# Reading an antibody interface with gamma-butyrobetaine dioxygenase

The target is gamma-butyrobetaine dioxygenase from Planctomycetia, possibly just one domain of it. Its site consists mostly of strands, bordered by loops and helices, and mixes hydrophobic with charged side chains.

Target sequence: MSNVPLDLQALRELGRLHVVWNDGETDFPFVFLRRQCQCAQCVNEWTGEQILDPASVSDDISVESMDLVGSYAVRIHWSDGHNSGLFTWDRLRELSRLLES

The binder is an antibody Fv, which starts as: VH: EVQLVQSGAEVKKPGASVKVSCKASGYDFTSYHMHWVRQAPGQGLEWIGGIFVALGAAYYRRKFQGRVTMTADTSTSTVYMELSSLRSEDTAVYYCARGLSEMLEYDDSLGYWGQGTLVTVSS VL: DVQVTQSPSSLSASVGDRVTITCRSSQSISSRLYGNSLSWYLHKPGKAPQLLIYDISKRFSGVPDRFSGSGSGTDFTLTISSLQPEDFATYYCLQAYPVYATFGQGTKVEIK

Backbone model:
Amino acid sequence: MSNVPLDLQALRELGRLHVVWNDGETDFPFVFLRRQCQCAQCVNEWTGEQILDPASVSDDISVESMDLVGSYAVRIHWSDGHNSGLFTWDRLRELSRLLES
Amino acid sequence: EVQLVQSGAEVKKPGASVKVSCKASGYDFTSYHMHWVRQAPGQGLEWIGGIFVALGAAYYRRKFQGRVTMTADTSTSTVYMELSSLRSEDTAVYYCARGLSEMLEYDDSLGYWGQGTLVTVSS
Amino acid sequence: DVQVTQSPSSLSASVGDRVTITCRSSQSISSRLYGNSLSWYLHKPGKAPQLLIYDISKRFSGVPDRFSGSGSGTDFTLTISSLQPEDFATYYCLQAYPVYATFGQGTKVEIK
Repeated sequence: MSNVPLDLQALRELGRLHVVWNDGETDFPFVFLRRQCQCAQCVNEWTGEQILDPASVSDDISVESMDLVGSYAVRIHWSDGHNSGLFTWDRLRELSRLLES
Repeated sequence: EVQLVQSGAEVKKPGASVKVSCKASGYDFTSYHMHWVRQAPGQGLEWIGGIFVALGAAYYRRKFQGRVTMTADTSTSTVYMELSSLRSEDTAVYYCARGLSEMLEYDDSLGYWGQGTLVTVSS
Repeated sequence: DVQVTQSPSSLSASVGDRVTITCRSSQSISSRLYGNSLSWYLHKPGKAPQLLIYDISKRFSGVPDRFSGSGSGTDFTLTISSLQPEDFATYYCLQAYPVYATFGQGTKVEIK
């Protein structure tokens, strides 16, 4: 079963990333995704502990742009200047389940 | 200049398959969705489906689900549409069309069109 | 499935006339949440369709200003303020959704 999305759309007026999967759709709040970044600036790569203080992320964080990385991930360029993190399709699917809980 | 060049006309018998190609140039091929639209004689335009080219992820109108396959070859900047189990009512001109929106914005108005490929299905 | 119905199915008009074509969706185009949009196309026999209006009301590059689009919800309108001889064609609306699109059935505009 593939987690490759059929479409991705930044809904800036609503602060959400809309992802269309083969079996459904997910709206990710931008603030949620920004707090879930796993790059080396946000997460200690050796210990797994979060370096990013979630409270430091503004509630009105937005997406400036996005780039696909190969066929497996998206890189998001955030309005706070952060752009070093990737979200793999598997990671986004995992996060979609977290939003449901 | 954006150009979409389709393969030539095809004549097929009922039950066969046809594969139409659409070669793109003049833009970043993987930055856009590609769509397929047909018009049967005396009929209106009918959207068949599309493909998120960068990911090879295709989506189809329900009535074509199971008979249509869309693929992309990034090395040749070419999208293909294959329609199987052909019937006489599949006789139509088939168009590829590129959307206006890059793949990370949804509002996919069809701004650029191929020249069309006539597919004739007759016994 | 969303159905999109155009009205009228055909019309006859003279050069210089104001022409109005309506497109109605069986379901409301939801808010900007999903980026749903409506676009208008011109199609002449033997030629590929041509985009006229996208995002409900925006003219595509090179489209004359006699063409305008408007509407919201389930009801959308293409207006040709002064019909020209080259506007003799069939017009289609397209309602786009995430990974799905539906054309209206078309409106044939004939010269009197």

Binder residues carry H: for the heavy chain or L: for the light, and unprefixed residues are the target's. Numbering runs sequentially along each chain. All structures and binding outcomes here are computed, not measured.

## The heavy-chain loops

In CDR-H3, H:Leu104 rests against target Met66. Does H:p.Leu104Gln raise, lower or preserve binding?

Prediction: Lowers it. No reliable pose emerges, but a polar amide probably suits methionine less well than leucine does.

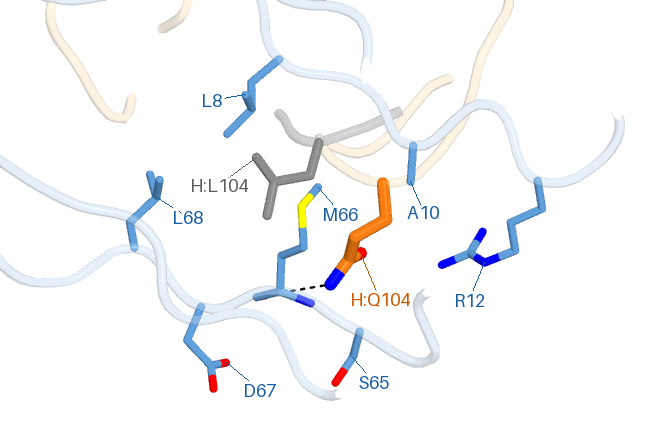
H:p.Leu104Gln, with the old side chain gray, the new one orange, and target residues including Leu8, Met66 and Leu68 blue. The close-ups each come from a single predicted structure, whose polar contacts are dashed; a bond that most other predictions lack is treated as absent in the text.

In CDR-H2, H:Phe52 touches Leu6, Asp7 and Leu68. Would H:p.Phe52Val improve on the working design?

Prediction: No, a setback. The binder's placement is uncertain, and valine may be too short to span these strand residues.

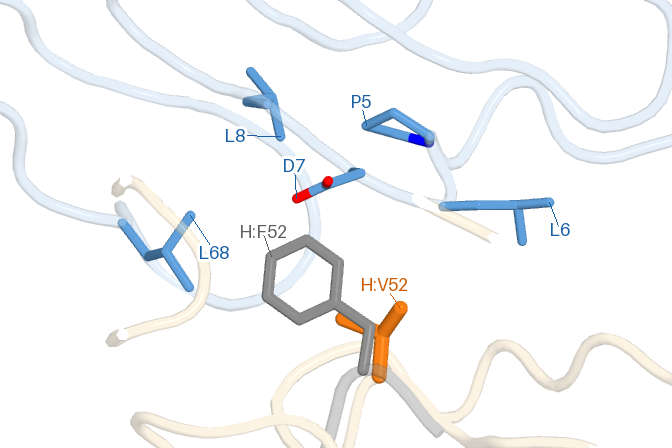
H:p.Phe52Val beside target Leu6, Asp7 and Leu68.

Is H:p.Leu104Asn, again replacing the leucine against Met66, harmful or helpful?

Prediction: Harmful, apparently. There is no dependable pose, though two unfavorable amides suggest a preference for hydrophobic side chains here.

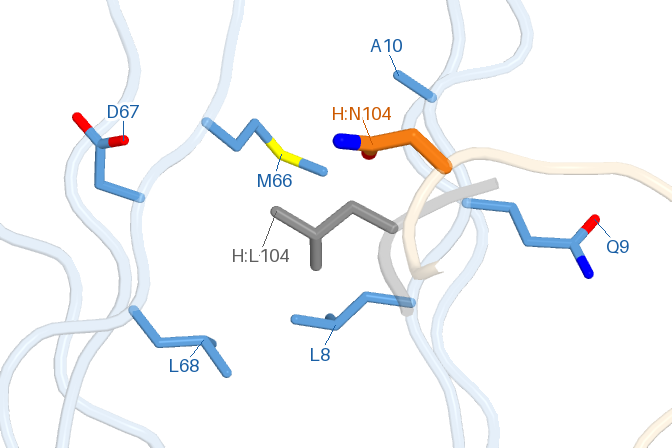
H:p.Leu104Asn near target Leu8, Met66 and Leu68.

H:Tyr59 lies against Leu6. Would H:p.Tyr59Phe strengthen the grip?

Prediction: No, binding stays roughly where it was. The ring still meets Leu6, while the hydrogen bond from H:His33 shifts from Asp7 to the Leu6 backbone. The hydroxyl seems dispensable, but the working design keeps tyrosine.

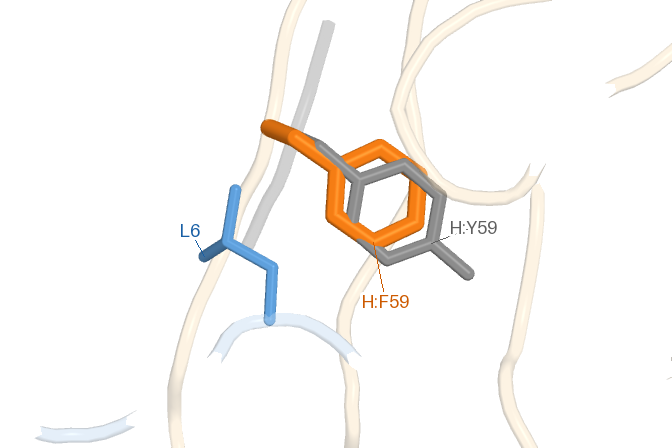
H:p.Tyr59Phe beside target Leu6.

H:Phe52 covers Leu6, Asp7 and Leu68, H:Ala58 grazes Leu6, and H:Glu105 brushes Gln9 and Arg12. Together, do H:p.Phe52Leu, H:p.Ala58Gly and H:p.Glu105Asp raise, lower or preserve binding?

Prediction: They lower it. The pose is unresolved. Losing the aromatic ring would fit the valine result, but any of the three could be responsible.

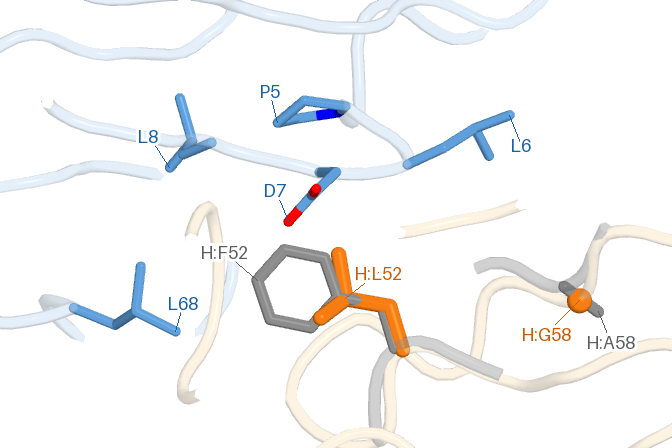
H:p.Phe52Leu and H:p.Ala58Gly, laid onto the earlier pose near target Leu6, Asp7 and Leu68.

H:Ala57 sits against Leu6. Would switching to H:p.Ala57Val be an improvement?

Prediction: No, a setback. With no trustworthy pose, one guess is that branched valine crowds a space suited to a methyl group.

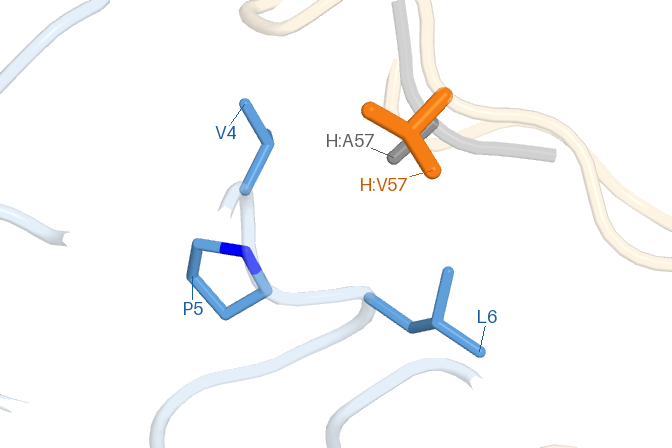
H:p.Ala57Val beside target Val4, Pro5 and Leu6.

H:Leu55 nestles among Val4, Pro5, Ser71 and Trp89. Does H:p.Leu55Gln harm or help?

Prediction: It apparently harms. The variant cannot be placed confidently, and its amide would likely be costly to bury among these mostly nonpolar neighbors. The working design is still the starting one.

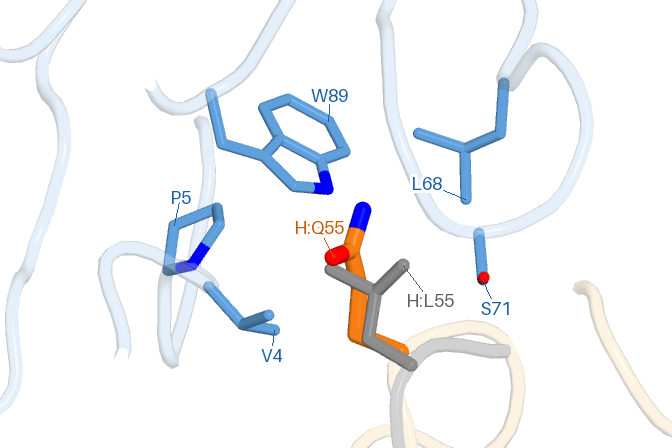
H:p.Leu55Gln, laid onto the earlier pose among target Val4, Pro5, Ser71 and Trp89.

## CDR-L1 and CDR-H3 along the strands

In CDR-L1, L:Tyr34 leans on His18. Would L:p.Tyr34Arg tighten the binder's hold?

Prediction: Yes, greatly, and this becomes the working design. Arginine forms a salt bridge with Glu25. Elsewhere, H:Glu105 gains a backbone hydrogen bond to Gln9, and H:His33 loses its bond to Asp7. The benefit could come from the new charge or from removing the tyrosine.

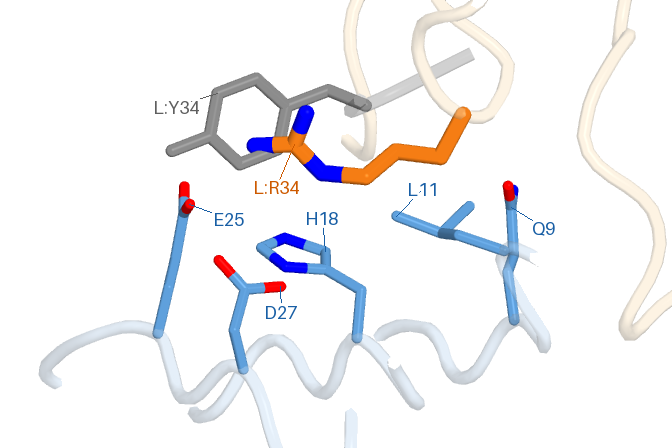
L:p.Tyr34Arg near target His18, Glu25 and Asp27.

H:Leu104 now touches both Leu8 and Met66. Does H:p.Leu104Phe raise, lower or preserve binding?

Prediction: Raises it, and the change is carried forward. Phenylalanine keeps both contacts, adds Leu68 as H:Phe52 lets go of it, and makes a backbone-to-backbone hydrogen bond with Ala10. A larger nonpolar side chain probably fills this patch better, consistent with the amides faring poorly.

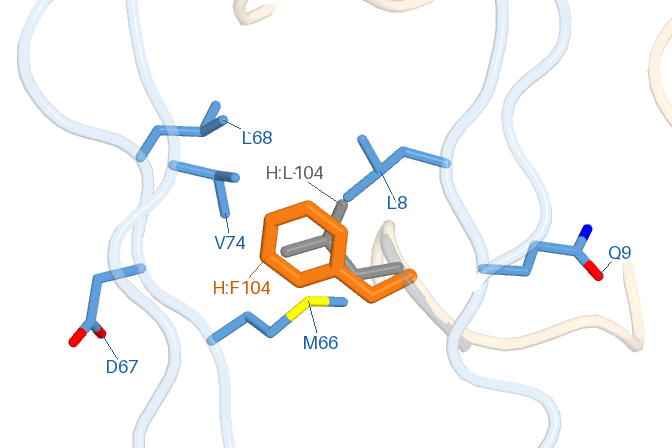
H:p.Leu104Phe among target Leu8, Met66, Leu68 and Val74.

## CDR-H1 and CDR-H2

H:Asp28 has no stable contact with the target. Would H:p.Asp28Thr improve the working design?

Prediction: No, it is a lateral move and is not kept. Threonine also finds no lasting partner, which likely explains the indifference.

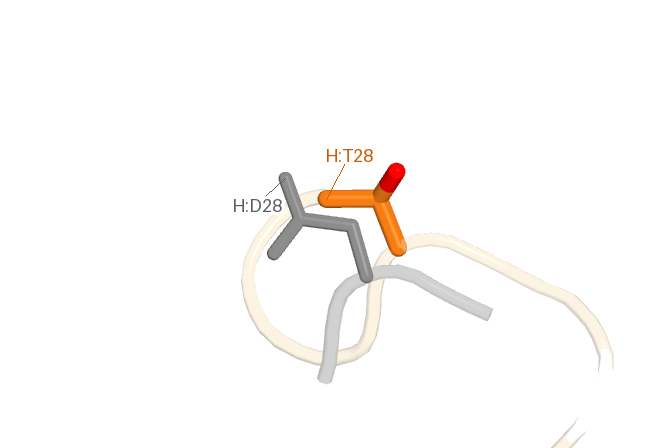
H:p.Asp28Thr, with no target residue close enough to draw.

H:His33 presses against Asp7. Is H:p.His33Asn harmful or helpful?

Prediction: Very harmful, apparently. Asparagine makes no steady contact, and the return of the L:Arg34 bridge to Glu25, which had lapsed in the working design, does not compensate. Histidine's ring may supply reach and shape that the shorter amide lacks.

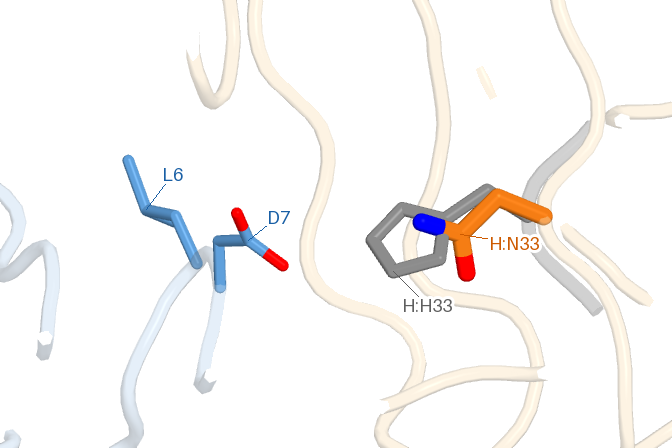
H:p.His33Asn beside target Leu6 and Asp7.

Would H:p.Tyr59Ile, replacing the ring against Leu6, strengthen the grip?

Prediction: No, it weakens it. Isoleucine still touches Leu6, and L:Arg32 picks up Leu14, but H:His33 loses Asp7, H:Phe52 loses Leu6 and H:Leu55 loses Val4. Since phenylalanine is tolerated, a flat ring here may help seat the neighboring residues.

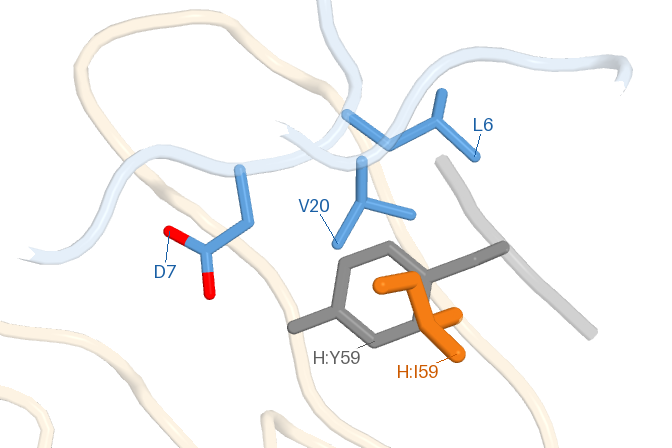
H:p.Tyr59Ile near target Leu6, Asp7 and Val20.

## The light-chain loops and their heavy-chain neighbors

In the working design, L:Arg34 only skims Leu11, Leu14, His18 and Asp27. Does L:p.Arg34Ser raise, lower or preserve binding?

Prediction: Preserves it, and arginine stays. Serine merely brushes Leu11, suggesting that the earlier gain owes more to removing tyrosine than to adding a charge.

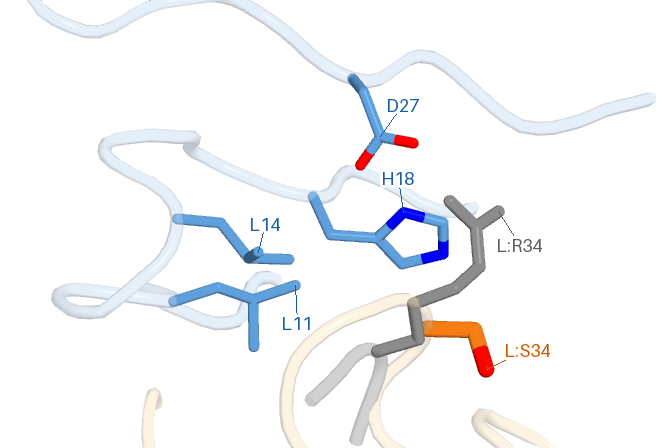
L:p.Arg34Ser near target Leu11, Leu14, His18 and Asp27.

H:Ala57 touches Leu6, L:Val99 touches Leu6 and Val20, and L:Tyr97 has no steady partner. Would combining H:p.Ala57His, L:p.Tyr97His and L:p.Val99Leu be an improvement?

Prediction: No, a large setback. H:His57 and L:Leu99 keep the old contacts, the leucine adds Asp7, and L:His97 remains unengaged. However, H:His33, H:Phe52 and H:Leu55 lose Asp7, Leu6 and Val4, respectively. Extra bulk around Leu6 may displace them, though no single change can be blamed.

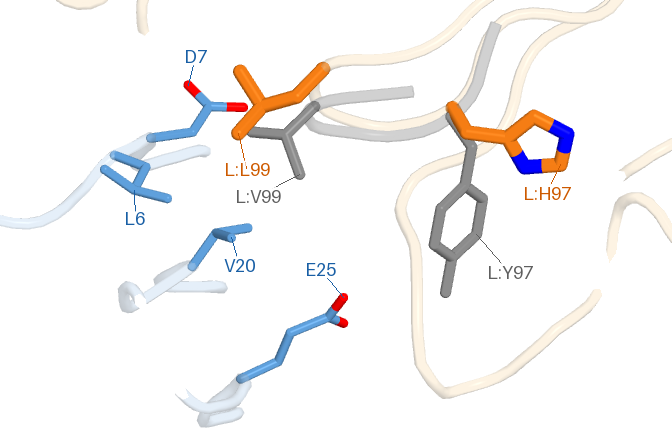
L:p.Val99Leu and L:p.Tyr97His near target Leu6, Asp7, Val20 and Glu25.

H:Tyr106 grazes Gln9, H:Asp108 makes no lasting contact, and L:Leu33 rests on Leu14. Is the combination of H:p.Tyr106Trp, H:p.Asp108Lys and L:p.Leu33Asn harmful or helpful?

Prediction: Helpful, apparently, and all three join the working design. H:Trp106 lies across Gln9 and Leu11, H:Lys108 forms a salt bridge with Asp7, and L:Asn33 scarcely reaches Leu14. H:Phe104 adds Asp67 and Val74, L:Tyr97 hydrogen-bonds to Glu25, and L:Val99 leaves Leu6. Complementary charge and broader packing are both plausible causes, but their shares cannot be separated.

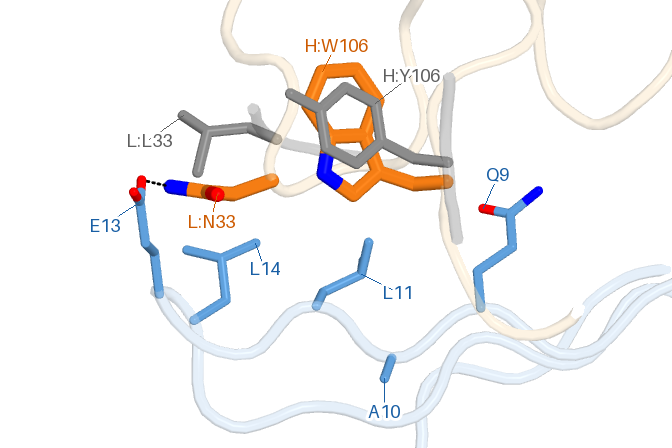
H:p.Tyr106Trp and L:p.Leu33Asn near target Gln9, Leu11 and Leu14.

Would H:p.Trp106Phe, shrinking the ring on Gln9 and Leu11, strengthen binding?

Prediction: No, it stays about level, and tryptophan is retained. Phenylalanine keeps both contacts, although L:Arg34 slips off Leu14. A single ring seems sufficient here.

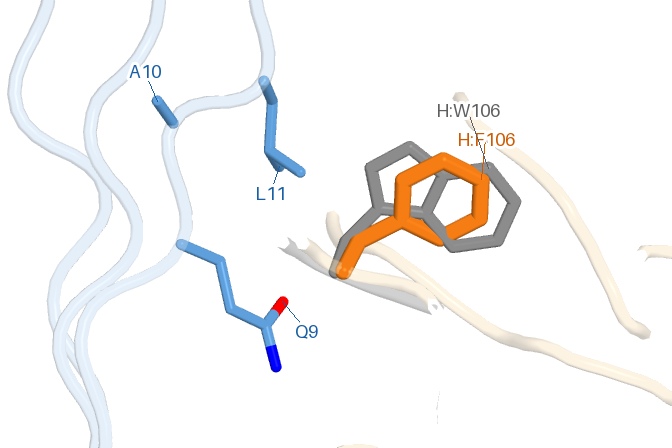
H:p.Trp106Phe beside target Gln9, Ala10 and Leu11.

H:Leu55 contacts Val4, Pro5, Leu68, Ser71 and Trp89, H:Glu105 forms a salt bridge with Arg12, and L:Val99 touches Asp7 and Val20. Together, do H:p.Leu55Thr, H:p.Glu105Asn and L:p.Val99His raise, lower or preserve binding?

Prediction: They lower it. H:Thr55 keeps only Val4, H:Asn105 loses the bridge and just grazes Gln9, and L:His99 keeps only Val20. L:Pro98 gains Asp7 and Gln9, but H:Phe104 and H:Trp106 shed contacts. Lost hydrophobic packing and lost charge pairing may both contribute.

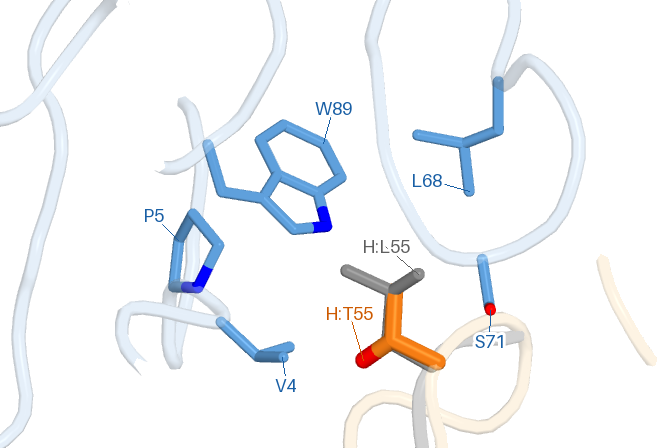
H:p.Leu55Thr among target Val4, Pro5, Leu68, Ser71 and Trp89.

## The whole interface

The best design carries L:p.Tyr34Arg, H:p.Leu104Phe, H:p.Tyr106Trp, H:p.Asp108Lys and L:p.Leu33Asn. It is predicted to bind far better than the start, with a confidently modelled interface.

Final sequences: VH: EVQLVQSGAEVKKPGASVKVSCKASGYDFTSYHMHWVRQAPGQGLEWIGGIFVALGAAYYRRKFQGRVTMTADTSTSTVYMELSSLRSEDTAVYYCARGLSEMFEWDKSLGYWGQGTLVTVSS VL: DVQVTQSPSSLSASVGDRVTITCRSSQSISSRNRGNSLSWYLHKPGKAPQLLIYDISKRFSGVPDRFSGSGSGTDFTLTISSLQPEDFATYYCLQAYPVYATFGQGTKVEIK

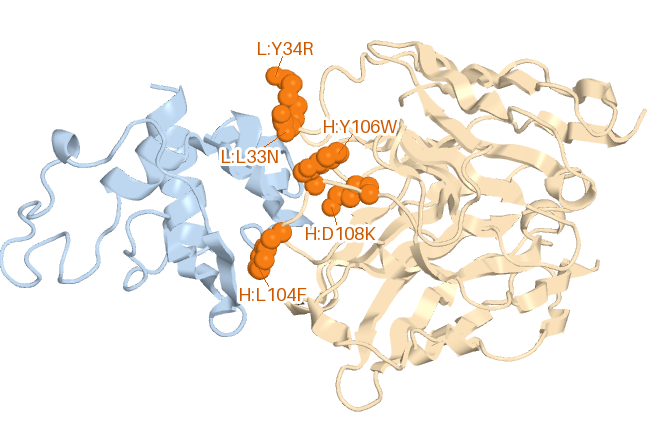
The final complex, with the target pale blue, the binder pale orange, and side chains that differ from the start as orange spheres.

The predictions favor a largely hydrophobic heavy-chain contact surface: phenylalanine at H:104 against Leu8, Met66 and Leu68, leucine at H:55 by Pro5 and Trp89, and aromatic rings at H:52 and H:59 with a small alanine at H:57 around Leu6. They also favor histidine at H:33 against Asp7.

Around these, tryptophan or phenylalanine serves at H:106, and arginine or serine at L:34. The modelled salt bridges from H:Lys108 to Asp7 and H:Glu105 to Arg12 look worth keeping, though neither is tested alone. The predictions argue against polar amides at H:104 or H:55, asparagine at H:33, aliphatic replacements for the CDR-H2 rings, added bulk at H:57 and tyrosine at L:34.